The target is a plasmid stabilization system protein from Rahnella, or possibly one domain of it.

Target sequence: MSATKSKITIEYLQTVKLSIDEIASFQTLQGNDPLKIINAVLDEFETKVKVFPLSCPVSPDLAALGIIKYRECNTLSGYRIIYTYDEPANLISVYVLLSQRQNVQALLFKKLIMG

Starting nanobody, numbered sequentially along the chain: QVQLVESGGGLVQAGGSLRLSCAVSGRTSSINFVGWFRQAPGKEREFVAGIKWNDDTIYVADSAKGRFTISRDNAKNSVYLQMDSLKPEDTALYYCAAAVSDLGPLRWDSDGYDYWGQGTQVTVSS

Computed backbone of the complex, before any changes:
């Protein structure tokens, strides 16, 4: 059977919007253009995972808790994107976007994903 | 100039399904993103799902995850919202909207959309 390019669907959950709102507020206070920054981050992420959905490592913080299904993509601009890949569905689900300047990443992720 | 026409709304029992269609006409080559929004009486308009015009990247609200599927047929210049496992709280007027700019990083925000349809009513009875 020949391998053909399969369509990869990327869905962004509502928790990403909350992440983006917080980052946009911070970047505005820094005098930056949050529109350009966030679009560049999402474009970098989407380009990478559409080619290789598993190219980013399992999240180290969650792996330390025994949770290995979440992966973490670190963009060149210093953002962290937490996602999962469902291979049978060829579906990438994105849960949260964090900046490296945010020291509350584990608590935010725990609150939004773990409860 | 872009025009959007929604169809496929109606009355359905809880647990049922509907498929909404959004026909896009006019300068469709300028469209970057199409989204579905809904508004129940007395509530703010809220994002449901969206899709990039030229690839399969989708955006889904938590309320729609696992139940609604967005798809696109560019040969027909149409976007579809398949709604399954409908609940009474899904009752709303559903709007299709299109954005020409990728300068709107919050595709979940209705202010980023340039063109809007008239809406199609979805009513889910218990």
């Amino acid at each position: 059977m020949s391998a053909t390019k399969s369509k990869i669907t990327i869905e962004y959950l509502q928790t990403v919007k909350l992440s983006i709102d917080e980052i946009a507020s911070f970047q505005t206070l820094q005098g930056n253009d949050p529109l350009k920054i966030i679009n560049a981050v999402l474009d970098e992420f989407e380009t990478k995972v559409k080619v290789f959905p598993l190219s980013c490592p399992v999240s180290p913080d969650l792996a330390a808790l025994g949770i290995i299904k979440y992966r973490e993509c670190n963009t060149l601009s210093g953002y962290r994107i937490i996602y999962t890949y469902d291979e049978p569905a060829n579906l990438i689900s994105v849960y949260v976007l964090l900046s490296q300047r945010q020291n509350v990443q584990a608590l935010l992720f725990k609150k939004l994903i773990m409860g | 100039q872009v025009q959007l026409v929604e169809s496929g709304g109606g009355l359905v029992q809880a647990g049922g399904s509907l498929r909404l269609s959004c026909a896009v006409s006019g300068r469709t080559s300028s469209i970057n993103f199409v989204g579905w929004f809904r508004q129940a009486p007395g509530k703010e308009r809220e994002f449901v799902a969206g899709i990039k015009w030229n690839d399969d990247t989708i955006y889904v609200a938590d309320s729609a995850k696992g139940r609604f599927t967005i798809s696109r047929d560019n040969a027909k210049n149409s976007v579809y919202l398949q709604m399954d496992s409908l609940k009474p709280e899904d009752t709303a007027l559903y709007y299709c909207a299109a954005a020409v700019s990728d300068l709107g990083p919050l595709r979940w925000d209705s202010d980023g959309y340039d063109y809007w349809g008239q809406g199609t009513q979805v009513t889910v009875s218990s």

Every structure and outcome here was computed, and none was measured in a binding experiment.

## Trial 1: Position 58

Changing I to N at position 58, in CDR2, was predicted to diminish binding. The isoleucine had rested against target T9 and E11 while its backbone hydrogen-bonded to that of I10, on an exposed strand. With asparagine, no reliable binding arrangement emerged. Isoleucine favors strand geometry and offers more nonpolar surface, so both properties may have mattered. The starting nanobody remained the working design.

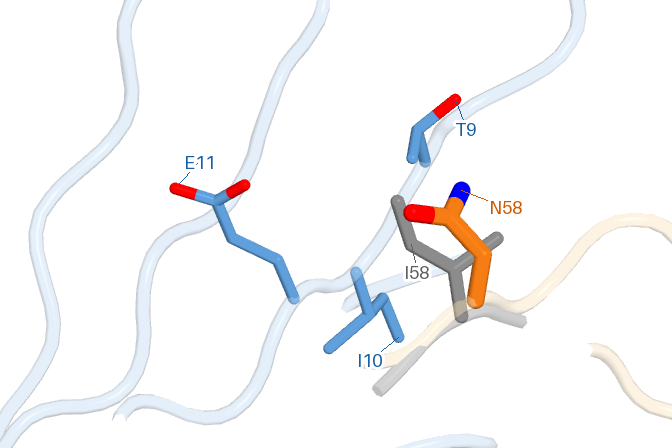
I to N at position 58 near target T9, I10 and E11, overlaid on the earlier pose, with the old side chain gray, the new one orange and target residues blue. These views use one predicted model apiece and draw its polar contacts as dashes; the text goes by what most predictions agree on, which may be fewer bonds.

## Trial 2: Position 103

L to F at position 103, in CDR3, was predicted to boost binding. Leucine had only grazed target L35 and N39, whereas phenylalanine lay against K36 and made a backbone hydrogen bond to N39. The nanobody also shifted, gaining a salt bridge from its K52 to target D43 and losing a backbone bond from its V60 to target Y12. The benefit could have come from the ring covering lysine's hydrocarbon stem, from the new pose, or both. This became the working design.

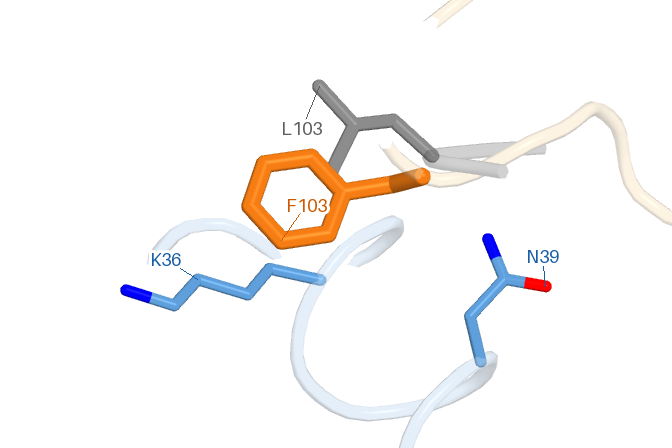
L to F at position 103 beside target K36 and N39, with the old binder overlaid on the new pose.

## Trial 3: Positions 57, 58 and 107

This trial combined T to E at position 57 and I to R at 58, in CDR2, with R to L at 107, in CDR3. Predicted binding diminished sharply, and no dependable pose was found. Previously, T57 had hydrogen-bonded to target K50, I58 had lined the strand, and R107 had formed salt bridges with D43 and E46. With charges changed at all three sites, no single cause could be identified. None was kept.

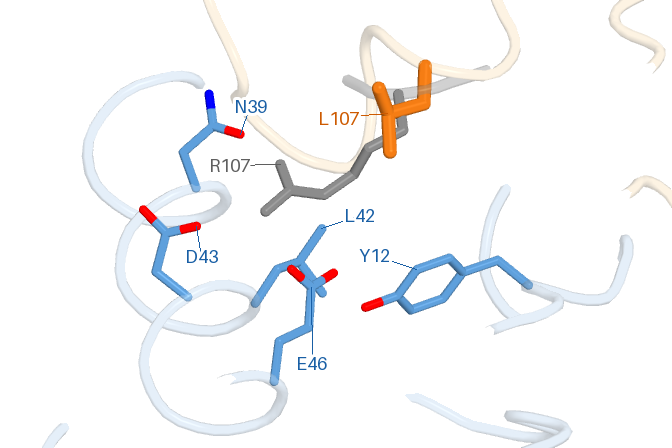
R to L at position 107, overlaid on the earlier pose near target N39, L42, D43 and E46.

## Trial 4: Position 108

On its own, W to L at position 108 was predicted to diminish binding greatly. This CDR3 tryptophan had nestled among target Y12, K17, I20 and L42, and the leucine variant could not be placed with confidence. Leucine is hydrophobic too, but was probably too small to span the same surface. The working design kept its tryptophan.

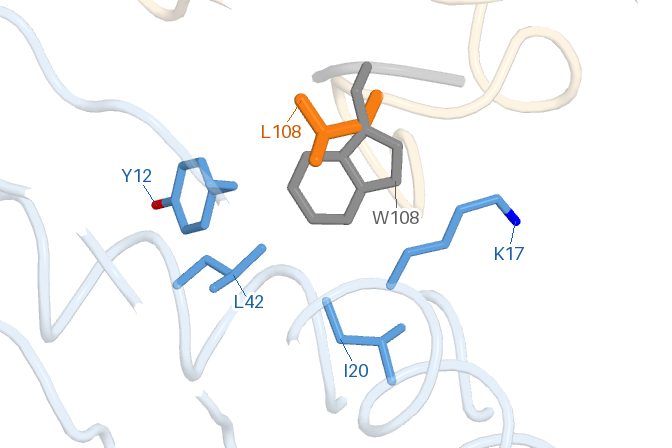
W to L at position 108 among target Y12, K17, I20 and L42.

## Trial 5: Positions 57, 59 and 108

T to W at position 57, Y to E at 59 and W to H at 108 were together predicted to diminish binding severely. In CDR2, Y59 had covered target I10 and Y12 and hydrogen-bonded to E46, so glutamate there risked repelling a former partner. Tryptophan added bulk where T57 had met target K50, while histidine shrank the large ring at 108. Any of these might explain the lack of a credible pose, and all were dropped.

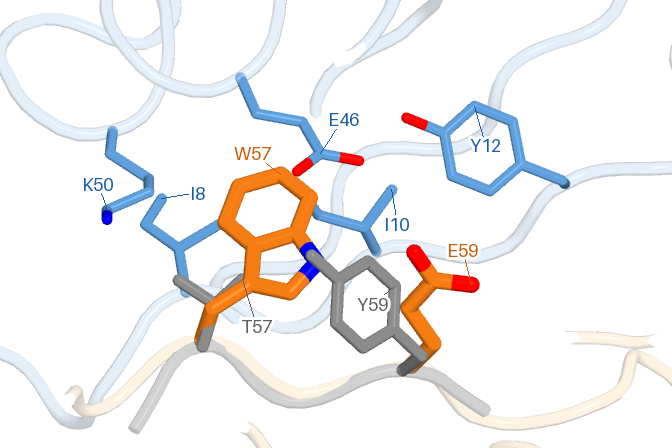
T to W at position 57 and Y to E at 59, overlaid on the earlier pose near target I10, Y12, E46 and K50.

## Trial 6: Position 106

Replacing L with F at position 106, in CDR3, was predicted to diminish binding. Phenylalanine kept leucine's contacts with target L35 and I38 and reached I20 and N39 as well. Elsewhere, however, the binder's K52 lost its salt bridge to D43 and its T57 lost the hydrogen bond to K50. The larger ring may have gained local contact at the expense of the overall fit. Leucine stayed.

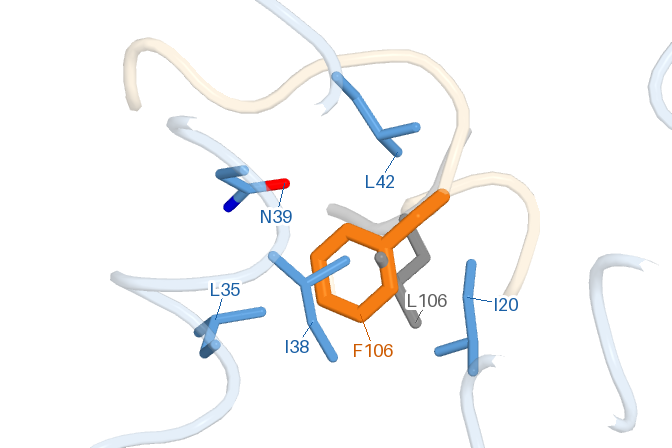
L to F at position 106 near target I20, L35, I38 and N39.

## Trial 7: Positions 52, 104 and 107

The substitutions were K to D at position 52, in CDR2, and G to I at 104 and R to F at 107, in CDR3. They were predicted to diminish binding heavily, leaving no trustworthy pose. Both K52 and R107 had paired with target D43 and E46, so this acidic patch lost two positive partners and was offered a negative one. Isoleucine may also have restricted the loop where G104 had bonded to target N39. The set was discarded.

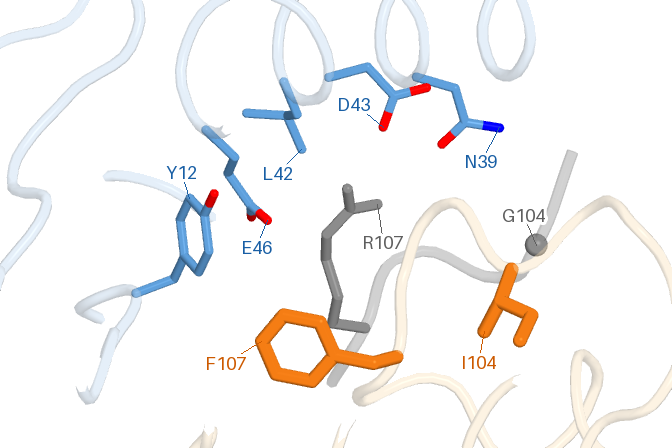
R to F at position 107 and G to I at 104 near target N39, L42, D43 and E46.

## Trial 8: Position 104

With only G to M at position 104, predicted binding diminished. The backbone hydrogen bond to target N39 survived, but the methionine side chain found no packing partner. Neighboring F103 lost its own bond to N39, and the binder's T57 let go of target K50. Glycine may permit a loop shape that larger residues disturb, and it was retained.

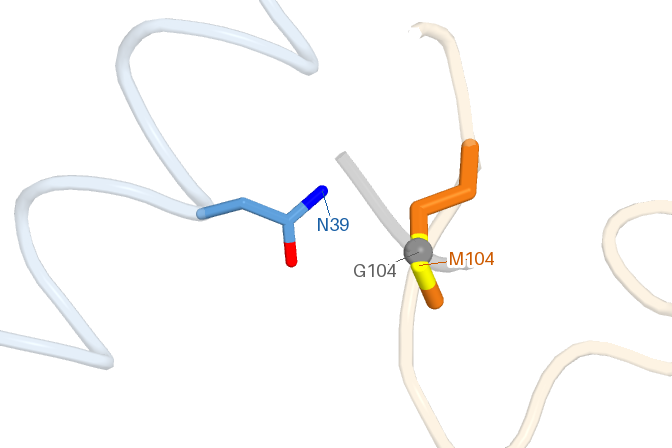
G to M at position 104 beside target N39.

## Trial 9: Positions 104, 106 and 108

Three CDR3 substitutions, G to Q at position 104, L to W at 106 and W to M at 108, were predicted to diminish binding greatly. Q104 touched target L35 instead of bonding to N39, and W106 added contact with I20. M108 reached Y12 and Q14 but gave up K17, I20 and L42. The pose moved and several CDR2 contacts disappeared. A tryptophan at 106 apparently could not make up for the other changes, and the working design stood.

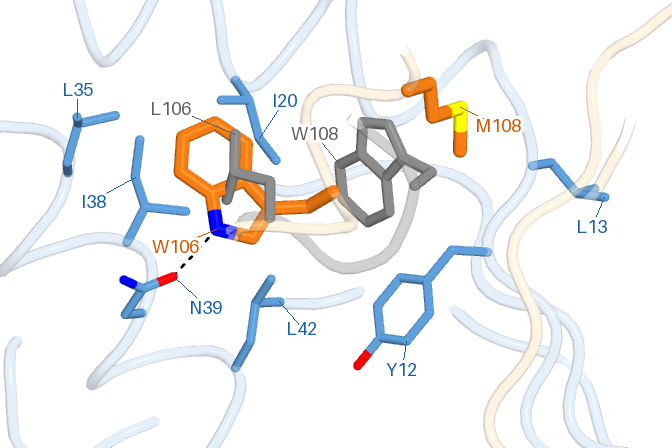
W to M at position 108 and L to W at 106 near target Y12, I20, L35, I38 and L42.

## Trial 10: Position 107

R to M at position 107 was predicted to leave binding about the same. Arginine had bonded to target N39, leaned on L42 and paired with D43 and E46, while methionine made no lasting contact. But the nanobody shifted: its T57 left target K50 for Y12, and its I58 gained contact with E11 and a backbone bond to Y12. Better strand pairing may have offset the lost salt bridges, so even this well-connected arginine seemed replaceable. The working design was unchanged.

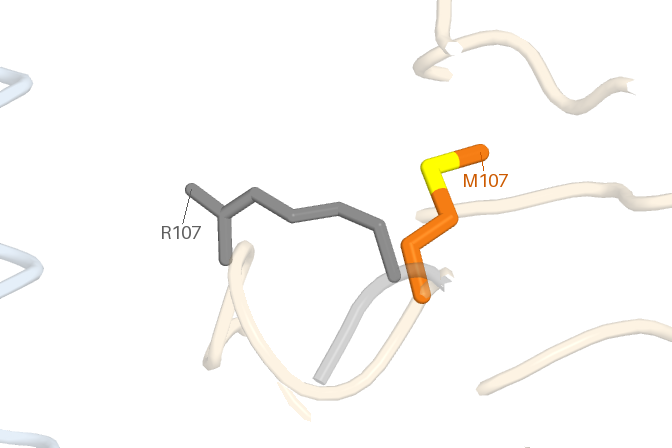
R to M at position 107, with the old binder overlaid on the new pose and no target residue near enough to draw.

## Trial 11: Positions 55, 56 and 59

In CDR2, D to Y at position 55, D to Y at 56 and Y to H at 59 were predicted to diminish binding steeply. No convincing pose remained. The binder's D55 had formed a salt bridge with target K50, which tyrosine cannot reproduce, and histidine offered less reach than Y59 across I10, Y12 and E46. Their separate effects were unresolved, and none was adopted.

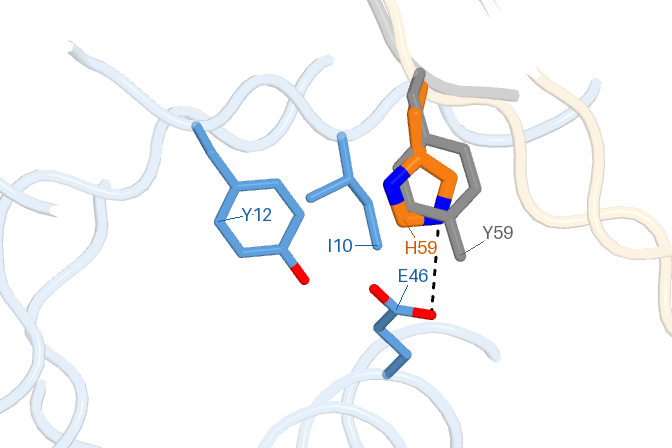
Y to H at position 59 near target I10, Y12 and E46.

## Trial 12: Position 108

A large drop in predicted binding followed W to D at position 108. Aspartate could in principle pair with target K17, but it would leave Y12, I20 and L42 without their broad nonpolar cover, and the complex could not be modelled reliably. Together with the leucine variant, this suggested that the site needs both size and hydrophobicity. W108 stayed.

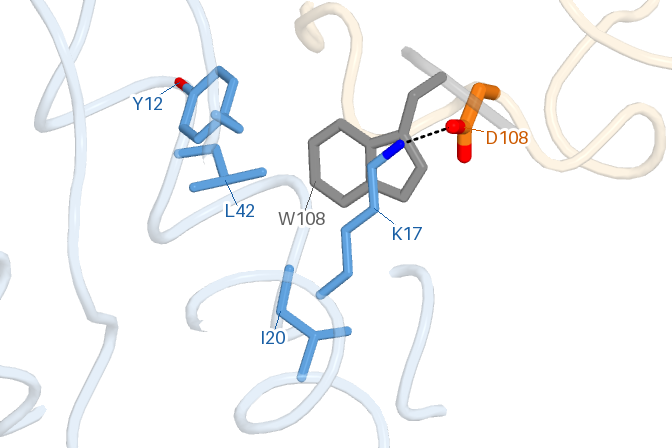
W to D at position 108 among target Y12, K17, I20 and L42.

## Trial 13: Positions 52, 59 and 106

K to R at position 52, Y to W at 59 and L to V at 106 were predicted to diminish binding greatly. Each preserved the general chemistry, yet the variant had no well-defined pose. Arginine altered the reach toward target D43 and E46, tryptophan removed the hydroxyl available to E46, and valine shortened the side chain facing L35 and I38. Shape may have mattered as much as chemical class. All three were left behind.

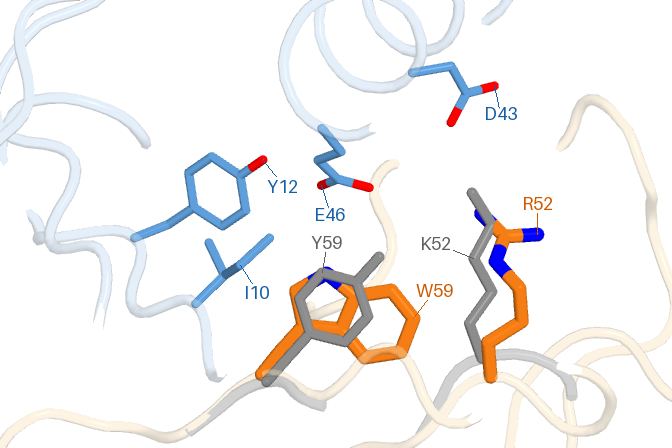
Y to W at position 59 and K to R at 52, overlaid on the earlier pose near target I10, Y12, D43 and E46.

## Trial 14: Positions 102, 103 and 107

Within CDR3, D to R at position 102, F to L at 103 and R to A at 107 were predicted to boost binding. D102 had lacked a steady partner, but arginine lay along target N39, hydrogen-bonded to its backbone and formed a salt bridge with D43. The restored L103 only brushed N39, and A107 had no persistent contact.

The pose shifted much as in trial 10, with the binder's I58 gaining a backbone bond to target Y12. Plausibly, removing R107 favored this strand pairing while R102 supplied a new partner for D43, though the combined change could not establish that. All three entered the working design.

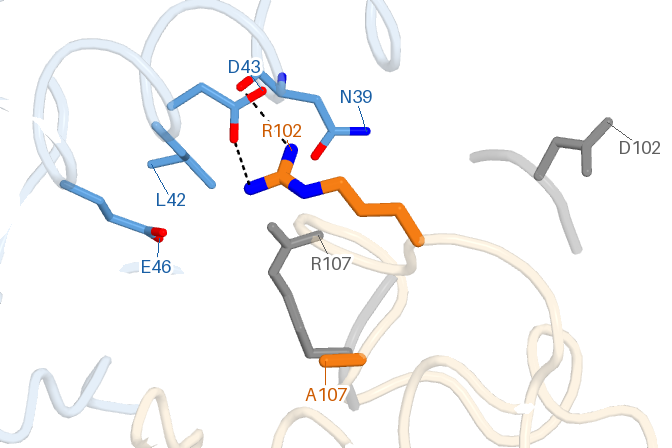
R to A at position 107 and D to R at 102 near target N39, L42, D43 and E46, with the old binder overlaid on the new pose.

## Trial 15: Positions 56, 57 and 105

D to Y at position 56, T to F at 57 and P to E at 105 were predicted to diminish binding. Y56 kept a backbone bond to target I10 and added contact with T9, while F57 traded Y12 for I10 and E46. In CDR3, proline had fitted against target I20, L35 and I38, which glutamate only skimmed. The binder's K52 also lost its salt bridge to E46. A charge facing that nonpolar patch was one likely cost, and the set was not kept.

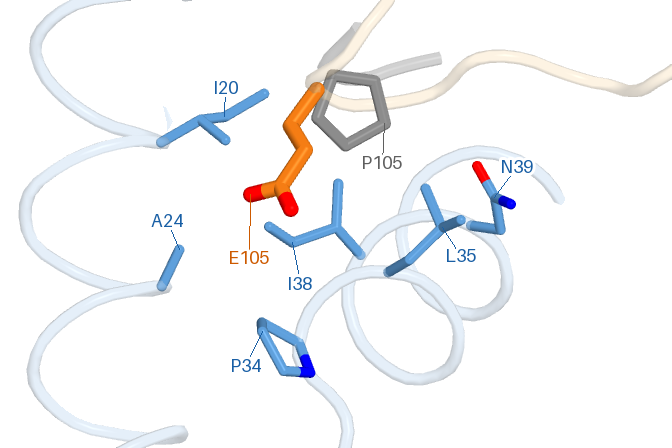
P to E at position 105 near target I20, A24, P34, L35 and I38.

## Trial 16: Positions 56, 57 and 104

Predicted binding diminished with D to N at position 56, T to S at 57 and G to R at 104. N56 retained the backbone bond to target I10, and S57 exchanged packing on Y12 for a hydrogen bond to E46. R104 engaged N39, L42 and D43, but the binder's R102 lost its hold on N39. The two arginines may have competed for one site. The working design was retained.

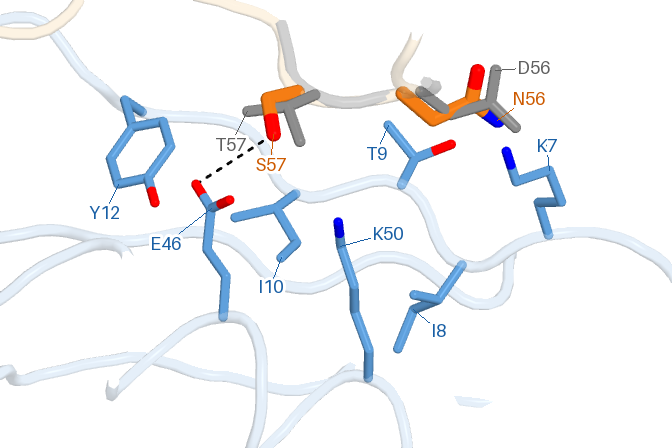
D to N at position 56 and T to S at 57 near target T9, I10, Y12 and E46.

## Trial 17: Positions 58, 104 and 105

Combining I to L at position 58, G to Y at 104 and P to E at 105 was predicted to diminish binding sharply. L58 preserved isoleucine's strand contacts. Y104 hydrogen-bonded to target D43 and E46, but R102 again lost N39. E105 gave up proline's contact with target I38 and sat near the like-charged D21. The contacts pointed toward the CDR3 changes without separating them, and nothing was carried forward.

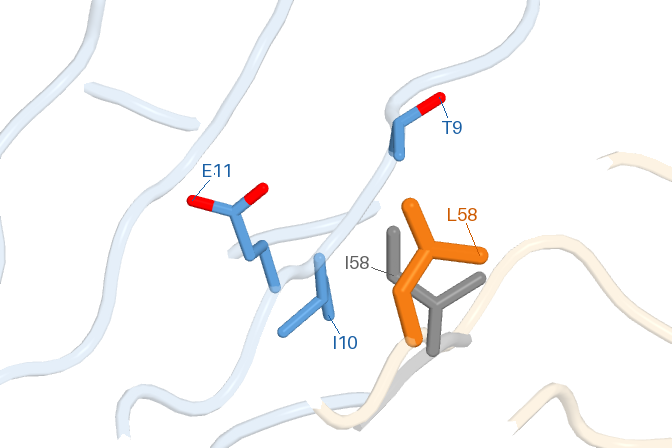
I to L at position 58 beside target T9, I10 and E11.

## Trial 18: Position 102

R to K at position 102 left predicted binding essentially unchanged. Lysine still lay along target N39 and paired with D43, although the hydrogen bond to the N39 backbone was gone. A long, positive side chain thus appeared to matter more than that particular bond. Arginine stayed.

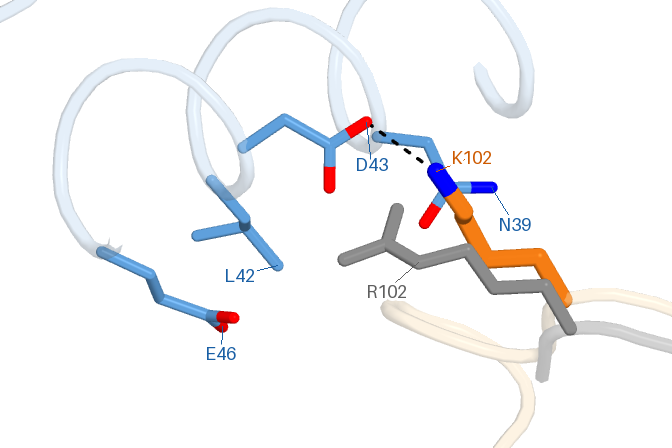
R to K at position 102 near target N39, L42, D43 and E46.

## What the predictions favor

The best design came from trial 14: QVQLVESGGGLVQAGGSLRLSCAVSGRTSSINFVGWFRQAPGKEREFVAGIKWNDDTIYVADSAKGRFTISRDNAKNSVYLQMDSLKPEDTALYYCAAAVSRLGPLAWDSDGYDYWGQGTQVTVSS

It differed from the start only by D to R at position 102 and R to A at 107. It was predicted to bind far better, with moderate confidence in the modelled interface.

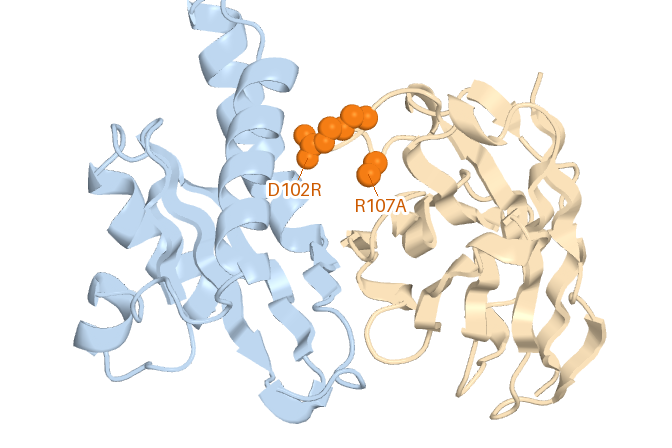
The final complex, with the target pale blue, the binder pale orange and side chains that differ from the start as orange spheres.

The predictions favor a binder that pairs its backbone with the target's I10 to Q14 stretch, here through positions 56, 58 and 60, with isoleucine rather than asparagine at 58. They favor tryptophan at 108 against target Y12 and K17, and compact nonpolar residues, P105 and L106, on the patch formed by I20, L35 and I38. The preferred charges complement the target: arginine or lysine at 102 for D43, K52 for E46 and D55 for K50. Position 107 needed no target contact.

The clearest things to avoid are shrinking W108 and enlarging G104 or L106. Glutamate at 105 and replacements for K52 or Y59 also fared poorly, though only in combinations. Extra local contacts often came with losses elsewhere, so the predictions favor substitutions that keep the strand pairing and the CDR3 packing intact together.